# Fitting a nanobody to a helical face of a phage tail protein

A helical surface that mixes oily side chains with charges of both signs poses a double problem: a binder must cover the nonpolar patches without stranding the charged groups beside them. The target here, a phage tail protein from Desulfovibrio, offers such a surface. All structures and binding effects below are inferred by computation, and none has been measured.

Target sequence: MSKQYMQISLAQIEAIARDFAATQKDIEAAARRAVSKTSRWCGGLLVRMVARETGIQQKTLRPRLRIYTRGNHMTARVFFGASAIPLAGLNPRQTATGVVAGKVERRRAFIANNKADERQVYRRVSRERQPLAIQFAHIDKEVDFAVLNEVLPLLESRFYRIFEQELRWETRKK

Starting nanobody: QVQLQESGGGLVQAGGSLRLSCAASGSIDKYDATGWYRQAPGKQREFVAISSDYSTRYAGSVKGRFTISRDNAKNTVYLQMNSLEPEDTAVYYCNVRDFDGSYWGQGTQVTVSA

In silico complex, binder last:
């Protein structure tokens, strides 16, 4: 997964805060909450966009999302695991020509149990019966698409908008 | 709901310039961001440029060649496209965004000939 990040501009923070008669304590509280809320928004958007692009249910995708905040809440990292997903976990259906799971079709694939009597989706790697290849849905392109085309373009504007809202809350009695 | 109408597309030789316009049916300054996306035949729609009250961002492939701007009095968003390359050939879509969703125009075709 490629690394993407945003750094908060102190100049932009000060420009926004100028109109609120905010104290430094107000600014820090608002910024801390804005980082937290923005990271959660980012994670939610990633799950929704990847689900839309892949046809995979959000409940299957959500465990791949990890959000890490530092103890002082001034930084956050959003991680989304883009490794392939076994078709067996995507409610696969046997058809006359192969297996379908969500938007994924694998021709000449078949559903069978492994040695632990667990359902799997296989396809032969050659004309021989063995070895068999477990079939996966690859989601790395859809994850990259969602990051580059949906999340990153909005990340700064969303953070600063949320920061302004939080600052308005912090200064509401002024 | 805001309605968006793009214009200014057309055929241009490589190295040339075009200016796209996107007329909005209402105020665009109440939205979080305005932007441009493009879709070439057989490809997914991809980000080109976005602008908000707080920042402006470009796709790496167009940075330095394209400039997004807007005129709030005219409720119009622009994309100035310079040094056009055949790889820029696509339908270009105007977009505005708020917290809950996106609103899209119908697109304008840009074709860059070698």
């Amino acid at each position: 997964m490629s690394k993407q990040y945003m750094q908060i501009s102190l100049a932009q923070i000060e420009a926004i805060a100028r109109d609120f008669a905010a104290t430094q304590k107000d600014i820090e509280a608002a910024a801390r909450r804005a980082v937290s809320k923005t990271s959660r928004w980012c994670g939610g958007l990633l799950v929704r966009m990847v689900a839309r692009e892949t046809g995979i249910q959000q409940k299957t995708l959500r465990p791949r999302l990890r959000i890490y905040t530092r103890g002082n809440h001034m930084t956050a990292r959003v991680f989304f695991g883009a490794s392939a997903i076994p078709l067996a976990g995507l409610n696969p259906r046997q058809t006359a020509t192969g297996v379908v799971a969500g938007k994924v079709e694998r021709r000449r694939a078949f559903i069978a149990n492994n040695k632990a009597d667990e359902r799997q989706v296989y396809r032969r790697v050659s004309r021989e019966r063995q070895p068999l290849a477990i079939q996966f849905a690859h989601i790395d392109k859809e994850v990259d698409f969602a990051v580059l085309n949906e999340v990153l373009p909005l990340l700064e504007s969303r953070f600063y908008r949320i920061f302004e809202q939080e600052l308005r809350w912090e200064t509401r009695k002024k | 709901q805001v309605q968006l109408q793009e214009s200014g597309g057309g055929l241009v030789q490589a190295g040339g310039s075009l200016r796209l316009s996107c007329a909005a049916s209402g105020s665009i300054d109440k939205y979080d961001a305005t932007g441009w996306y493009r879709q070439a035949p057989g490809k997914q729609r991809e980000f080109v440029a976005i602008s908000s009250d707080y920042s402006t961002r470009y796709a790496g492939s167009v940075k330095g060649r394209f400039t997004i701007s807007r005129d709030n009095a005219k409720n119009t968003v622009y994309l100035q496209m310079n040094s056009l390359e055949p790889e820029d050939t696509a339908v270009y879509y105007c977009n505005v965004r708020d917290f809950d969703g996106s609103y899209w125009g119908q697109g304008t075709q840009v074709t860059v000939s070698a």

Residues are numbered sequentially along each chain, without an antibody numbering scheme. Edited residues belong to the binder, and the residues they contact belong to the target. Each mutant is built on and compared with the incumbent, the best design so far.

## CDR2 and its neighbors

The first mutant combines Asp32Gln, Ile50Glu, Asp53Tyr and Arg57Met. Both aspartates form salt bridges with target Arg161, while Ile50 packs on Pro153 and Leu154, and Arg57 on Leu152 and Pro153. These edits may render the binder far less potent than the incumbent. No reliable pose emerges. Losing two charge partners and placing a carboxylate on a nonpolar patch are both plausible causes.

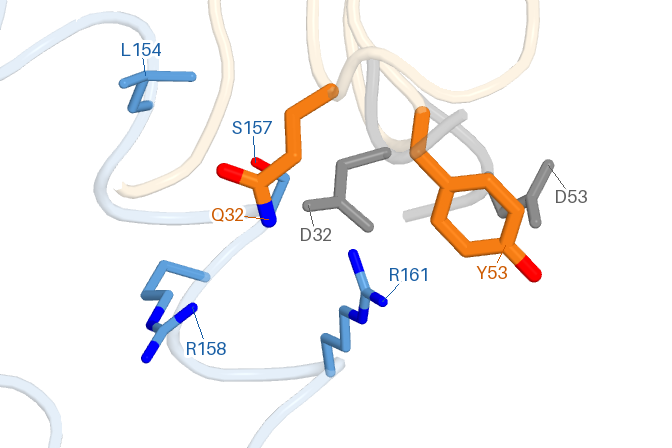
Asp32Gln and Asp53Tyr near target Leu154, Ser157, Arg158 and Arg161, with old side chains gray, new ones orange and target residues blue. Each close-up shows one of several predicted models, with close polar atoms joined by dashes; the discussion ignores those that don't recur across predictions.

Ser52Asn enlarges a CDR2 residue that only grazes target Ser157. The modeled complex suggests that it greatly loosens binding. The mutant has no dependable pose, so contacts cannot explain the loss.

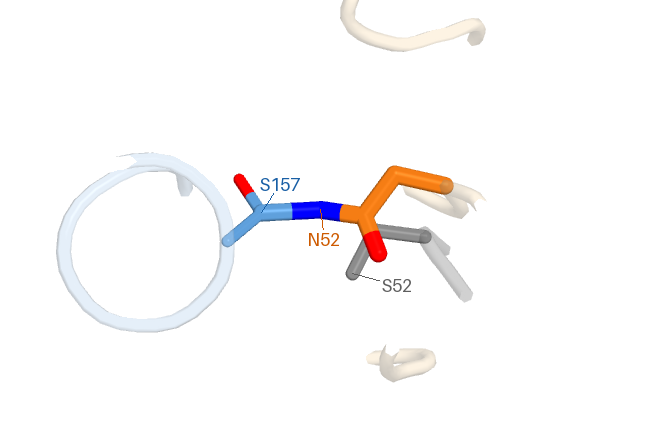
Ser52Asn beside target Ser157.

Next come Ala33Leu, Ile50Asn, Ser52His and Tyr54Lys. Ala33 brushes target Leu154, Ile50 covers Pro153 and Leu154, and Ser52 grazes Ser157. Tyr54 packs on Ile16, Tyr160 and Arg161 and hydrogen-bonds to Glu164. The predicted advantage goes to the incumbent by a wide margin. Again the pose is uncertain. Two hydrophobic contacts turn polar and two small residues grow, but no single edit can be blamed.

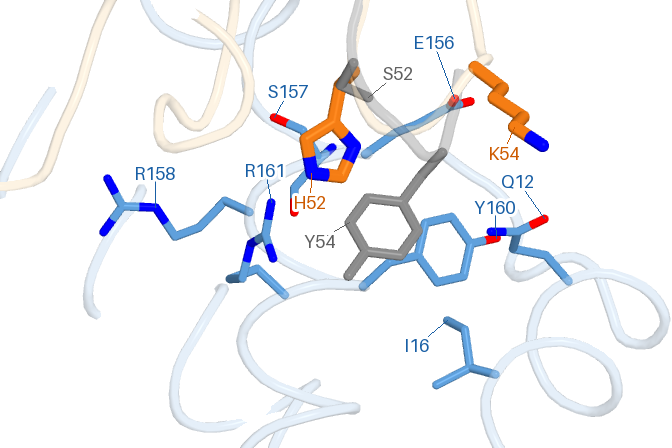
Tyr54Lys and Ser52His, overlaid on the incumbent's pose, near target Gln12, Ile16, Glu156, Ser157, Arg158, Tyr160 and Arg161.

## CDR3 and the charged patches

Asp32Glu, Tyr54Asn, Asp98Glu and Phe99Tyr span all three loops. Asp32 pairs with target Arg161, and Tyr54 lies against Ile16, Tyr160 and Arg161. Asp98 skims Arg158, while Phe99 rests on Arg158, Arg161 and Gln165. The mutant's predicted affinity decreases. Glu32 bridges both arginines, but Glu98 finds no lasting partner and Tyr99 holds only Arg158. Asn54 touches Gln12 and Tyr160, giving up Ile16, Arg161 and the bond to Glu164. The lost packing may outweigh the added salt bridge.

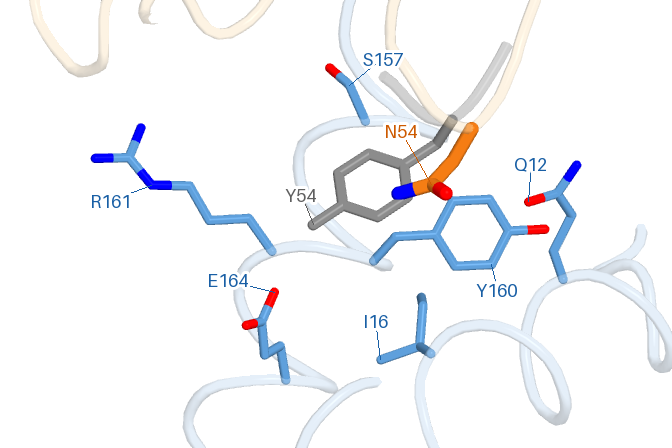
Tyr54Asn among target Gln12, Ile16, Ser157, Tyr160, Arg161 and Glu164.

Arg97Phe replaces a residue that forms a salt bridge with target Glu150 and packs on Leu154. The modeled interface is likely about as good as the incumbent's, and the edit is not kept. Phe97 retains only the Leu154 contact, suggesting that nonpolar packing can compensate for the charge pair.

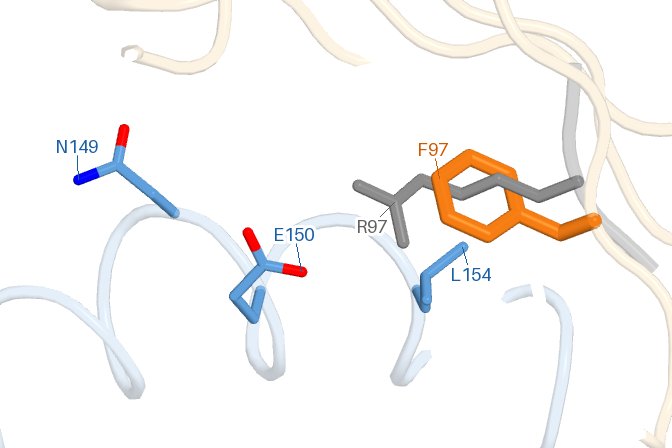
Arg97Phe near target Asn149, Glu150 and Leu154.

Phe99Gly removes the ring lying on target Arg158, Arg161 and Gln165. This mutant is predicted to be affinity-enhancing and becomes the incumbent. Gly99 makes no persistent contact, so the gain is presumably indirect. The ring may have crowded a polar patch, or glycine may let the loop settle more comfortably.

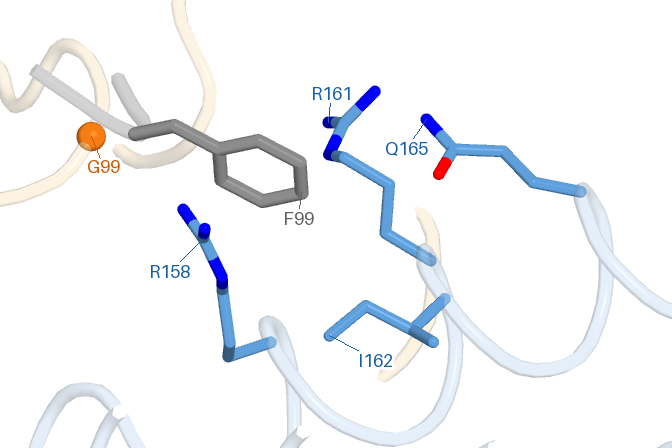
Phe99Gly near target Arg158, Arg161, Ile162 and Gln165.

## Along the helix around target Pro153 and Ser157

Ser55Leu alters a CDR2 residue that now lightly touches target Glu156 and Ser157. It may leave the binder about as potent as the incumbent, and it is not kept. Leu55 packs on both residues and on Tyr160. Elsewhere, binder Arg45, Ser52 and Asp100 gain contacts, while binder Arg57 loses target Leu152. More contacts need not mean a better interface.

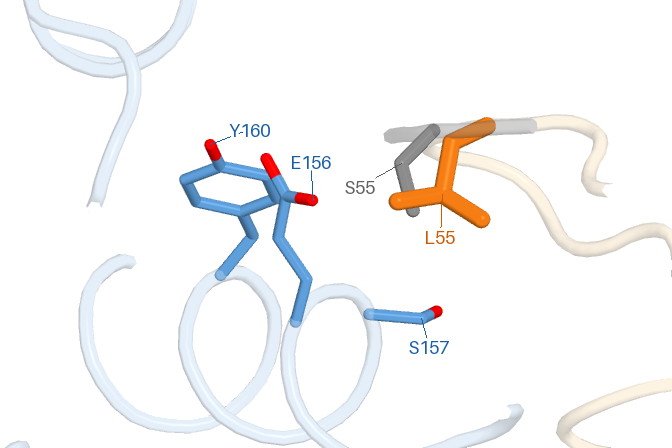
Ser55Leu beside target Glu156, Ser157 and Tyr160.

Arg57Tyr changes a residue that packs on target Leu152. The modeled complex suggests tighter binding, and the edit is carried forward. Tyr57 covers both Leu152 and Pro153. A flat ring probably suits this nonpolar patch better than a flexible, charged chain does.

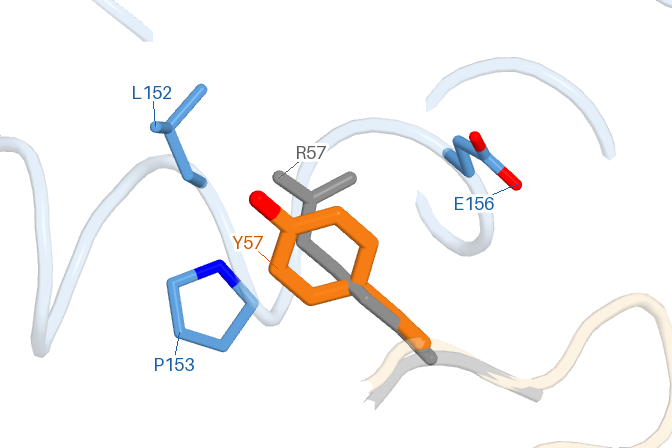
Arg57Tyr near target Leu152, Pro153 and Glu156.

Arg97Pro revisits the arginine that engages target Glu150 and Leu154. In predicted binding, the incumbent has the advantage. Pro97 keeps Leu154 and loses the salt bridge. Phenylalanine did the same without penalty in an earlier background, so the likelier cause is proline's smaller surface or its constraint on the backbone.

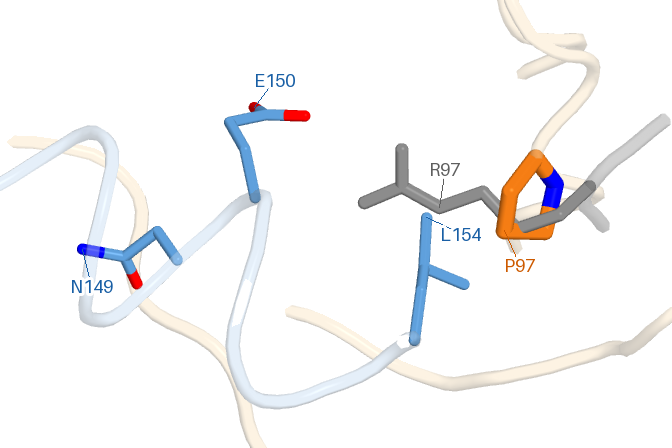
Arg97Pro near target Asn149, Glu150 and Leu154.

Ser52Asn is now applied to the incumbent carrying Gly99 and Tyr57, where the serine still just reaches target Ser157. Computed affinity decreases, less steeply than before. Asn52 packs on Ser157 and hydrogen-bonds to it, so the contacts do not account for the decline.

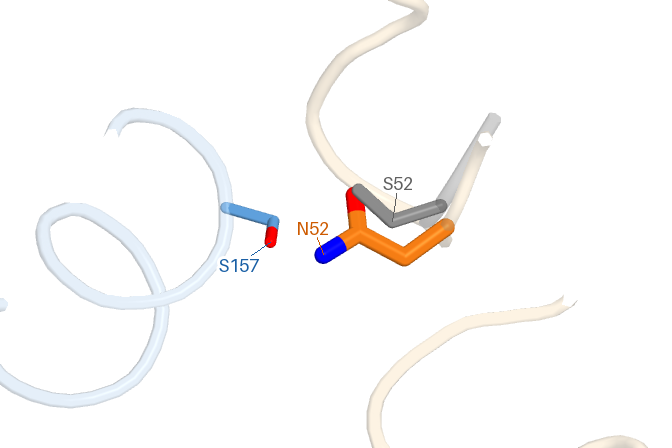
Ser52Asn next to target Ser157.

## CDR2 and CDR3 together

Another mutant joins Ser52Leu, Arg97Phe, Gly99Ser and Asp100Arg. Ser52 and Gly99 skim target Ser157 and Arg158, respectively. Arg97 engages Glu150 and Leu154, and Asp100 forms a salt bridge with Arg48. The modeled interface is likely far worse than the incumbent's. No trustworthy pose is found. Placing an arginine opposite target Arg48 could cause repulsion, although this edit is never tested alone.

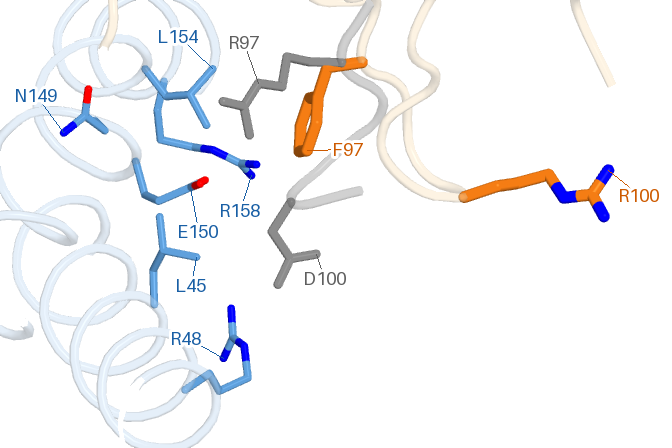
Arg97Phe and Asp100Arg, overlaid on the incumbent's pose, near target Leu45, Arg48, Asn149, Glu150, Leu154 and Arg158.

Ala33Gly, Ser52Asn, Asp53Lys and Gly101Leu follow. Ser52 grazes target Ser157, and the other three have no stable contact in this incumbent. The prediction classes the mutant as affinity-enhancing, and all four edits are carried forward.

Asn52 again bonds to Ser157, Lys53 just reaches Glu164, and Gly33 and Leu101 make no lasting contact. Binder Asp32 gains a salt bridge with target Arg158 and a backbone hydrogen bond to Ser157. Binder Arg97 adds a bond to the backbone of target Glu150, while binder Tyr54 loses one to Gln12. Because Asn52 alone was twice unfavorable, its companions may accommodate it or simply outweigh it. The credit belongs to the set.

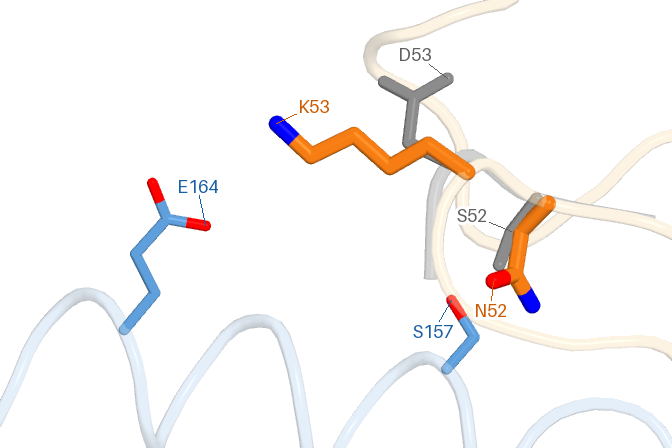
Ser52Asn and Asp53Lys near target Ser157 and Glu164.

## The side chains of CDR2

Ser55Arg replaces a serine in light contact with target Glu156, Ser157 and Tyr160. It may render the binder much less potent than the incumbent. Arg55 forms a salt bridge with Glu156, but binder Arg97 stops packing on target Glu150. Leucine was tolerated here earlier, so size alone is an unlikely cause. The charge may cost more than an exposed ion pair repays.

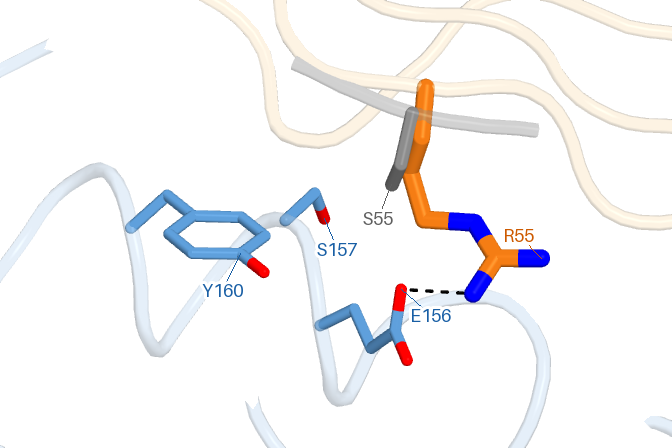
Ser55Arg beside target Glu156, Ser157 and Tyr160.

Tyr54Leu exchanges the ring that packs on target Gln12, Ile16, Tyr160 and Arg161 and bonds to Glu164. The modeled complex suggests essentially unchanged binding, and tyrosine stays. Leu54 retains Ile16 and Tyr160 and makes a backbone hydrogen bond to Gln12. Hydrophobic coverage apparently matters more than the hydroxyl, consistent with the losses in the mutants containing Asn54 or Lys54.

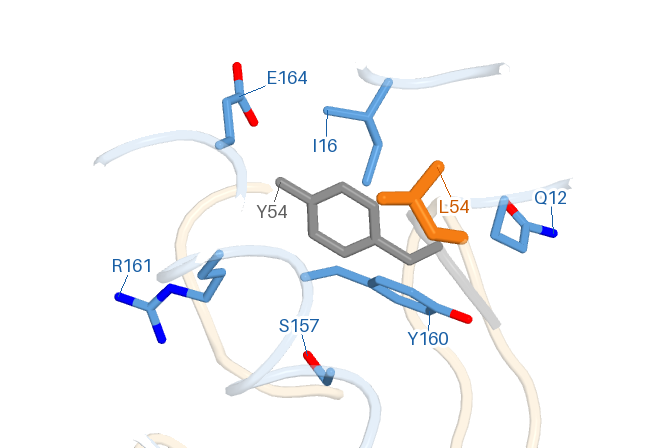
Tyr54Leu among target Gln12, Ile16, Ser157, Tyr160, Arg161 and Glu164.

Ile50Tyr enlarges a residue seated on target Pro153. The predicted advantage lies heavily with the incumbent. Tyr50 leaves Pro153 for Leu154 and Ser157. Binder Gln44, Asn52 and Tyr54 gain contacts, but binder Asp32 loses its backbone bond to target Ser157, and binder Arg97 loses its packing and backbone bond with target Glu150. The ring probably shifts the whole interface.

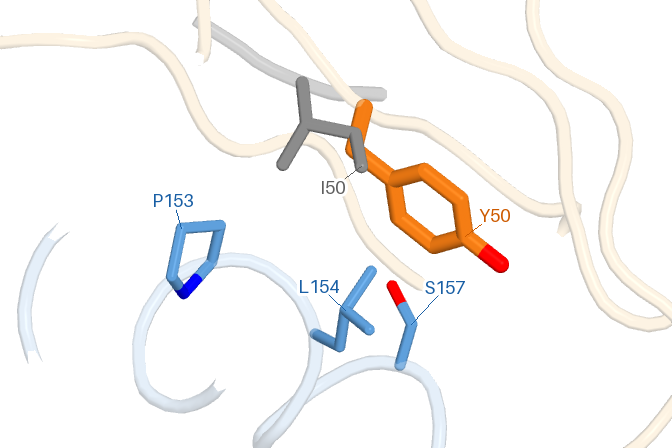
Ile50Tyr near target Pro153, Leu154 and Ser157.

## The assembled interface

The best design carries Ala33Gly, Ser52Asn, Asp53Lys, Arg57Tyr, Phe99Gly and Gly101Leu. Its interface is modeled with confidence, and it is predicted to bind far better than the starting nanobody.

Final sequence: QVQLQESGGGLVQAGGSLRLSCAASGSIDKYDGTGWYRQAPGKQREFVAISNKYSTYYAGSVKGRFTISRDNAKNTVYLQMNSLEPEDTAVYYCNVRDGDLSYWGQGTQVTVSA

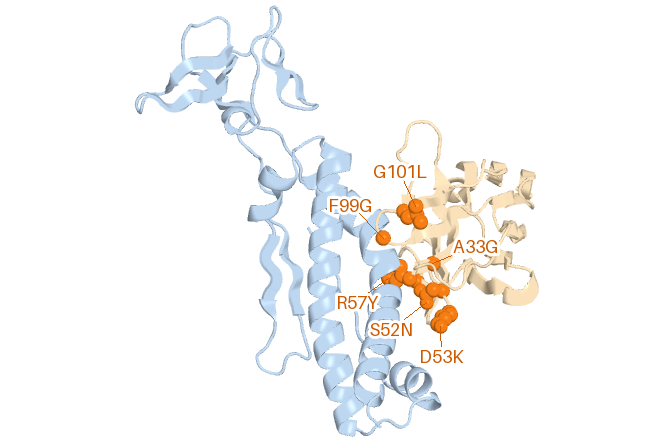
The final complex, with the target pale blue, the binder pale orange and side chains that differ from the start shown as orange spheres.

The predictions favor nonpolar cover on the target's helices: a compact isoleucine at binder position 50 on target Pro153, a tyrosine at 57 over Leu152 and Pro153, and tyrosine or leucine at 54 against Ile16 and Tyr160. Position 97 accepts arginine or phenylalanine on target Leu154. Binder framework residues Tyr37, Gln44 and Phe47, never edited, hold target Phe145, Asn149 and Pro153.

Around this core, the final model places acids opposite arginines: binder Asp32 and Asp98 face target Arg158 and Arg161, and binder Asp100 faces target Arg48. These pairs appear worth keeping, though none is tested alone. Glycine is favored over phenylalanine at binder position 99, and Asn52 is supported only alongside Gly33, Lys53 and Leu101. The predictions argue against tyrosine at 50, arginine at 55 and proline at 97 and, less certainly, against polar replacements at 50 or 54 and a reversed charge at 100.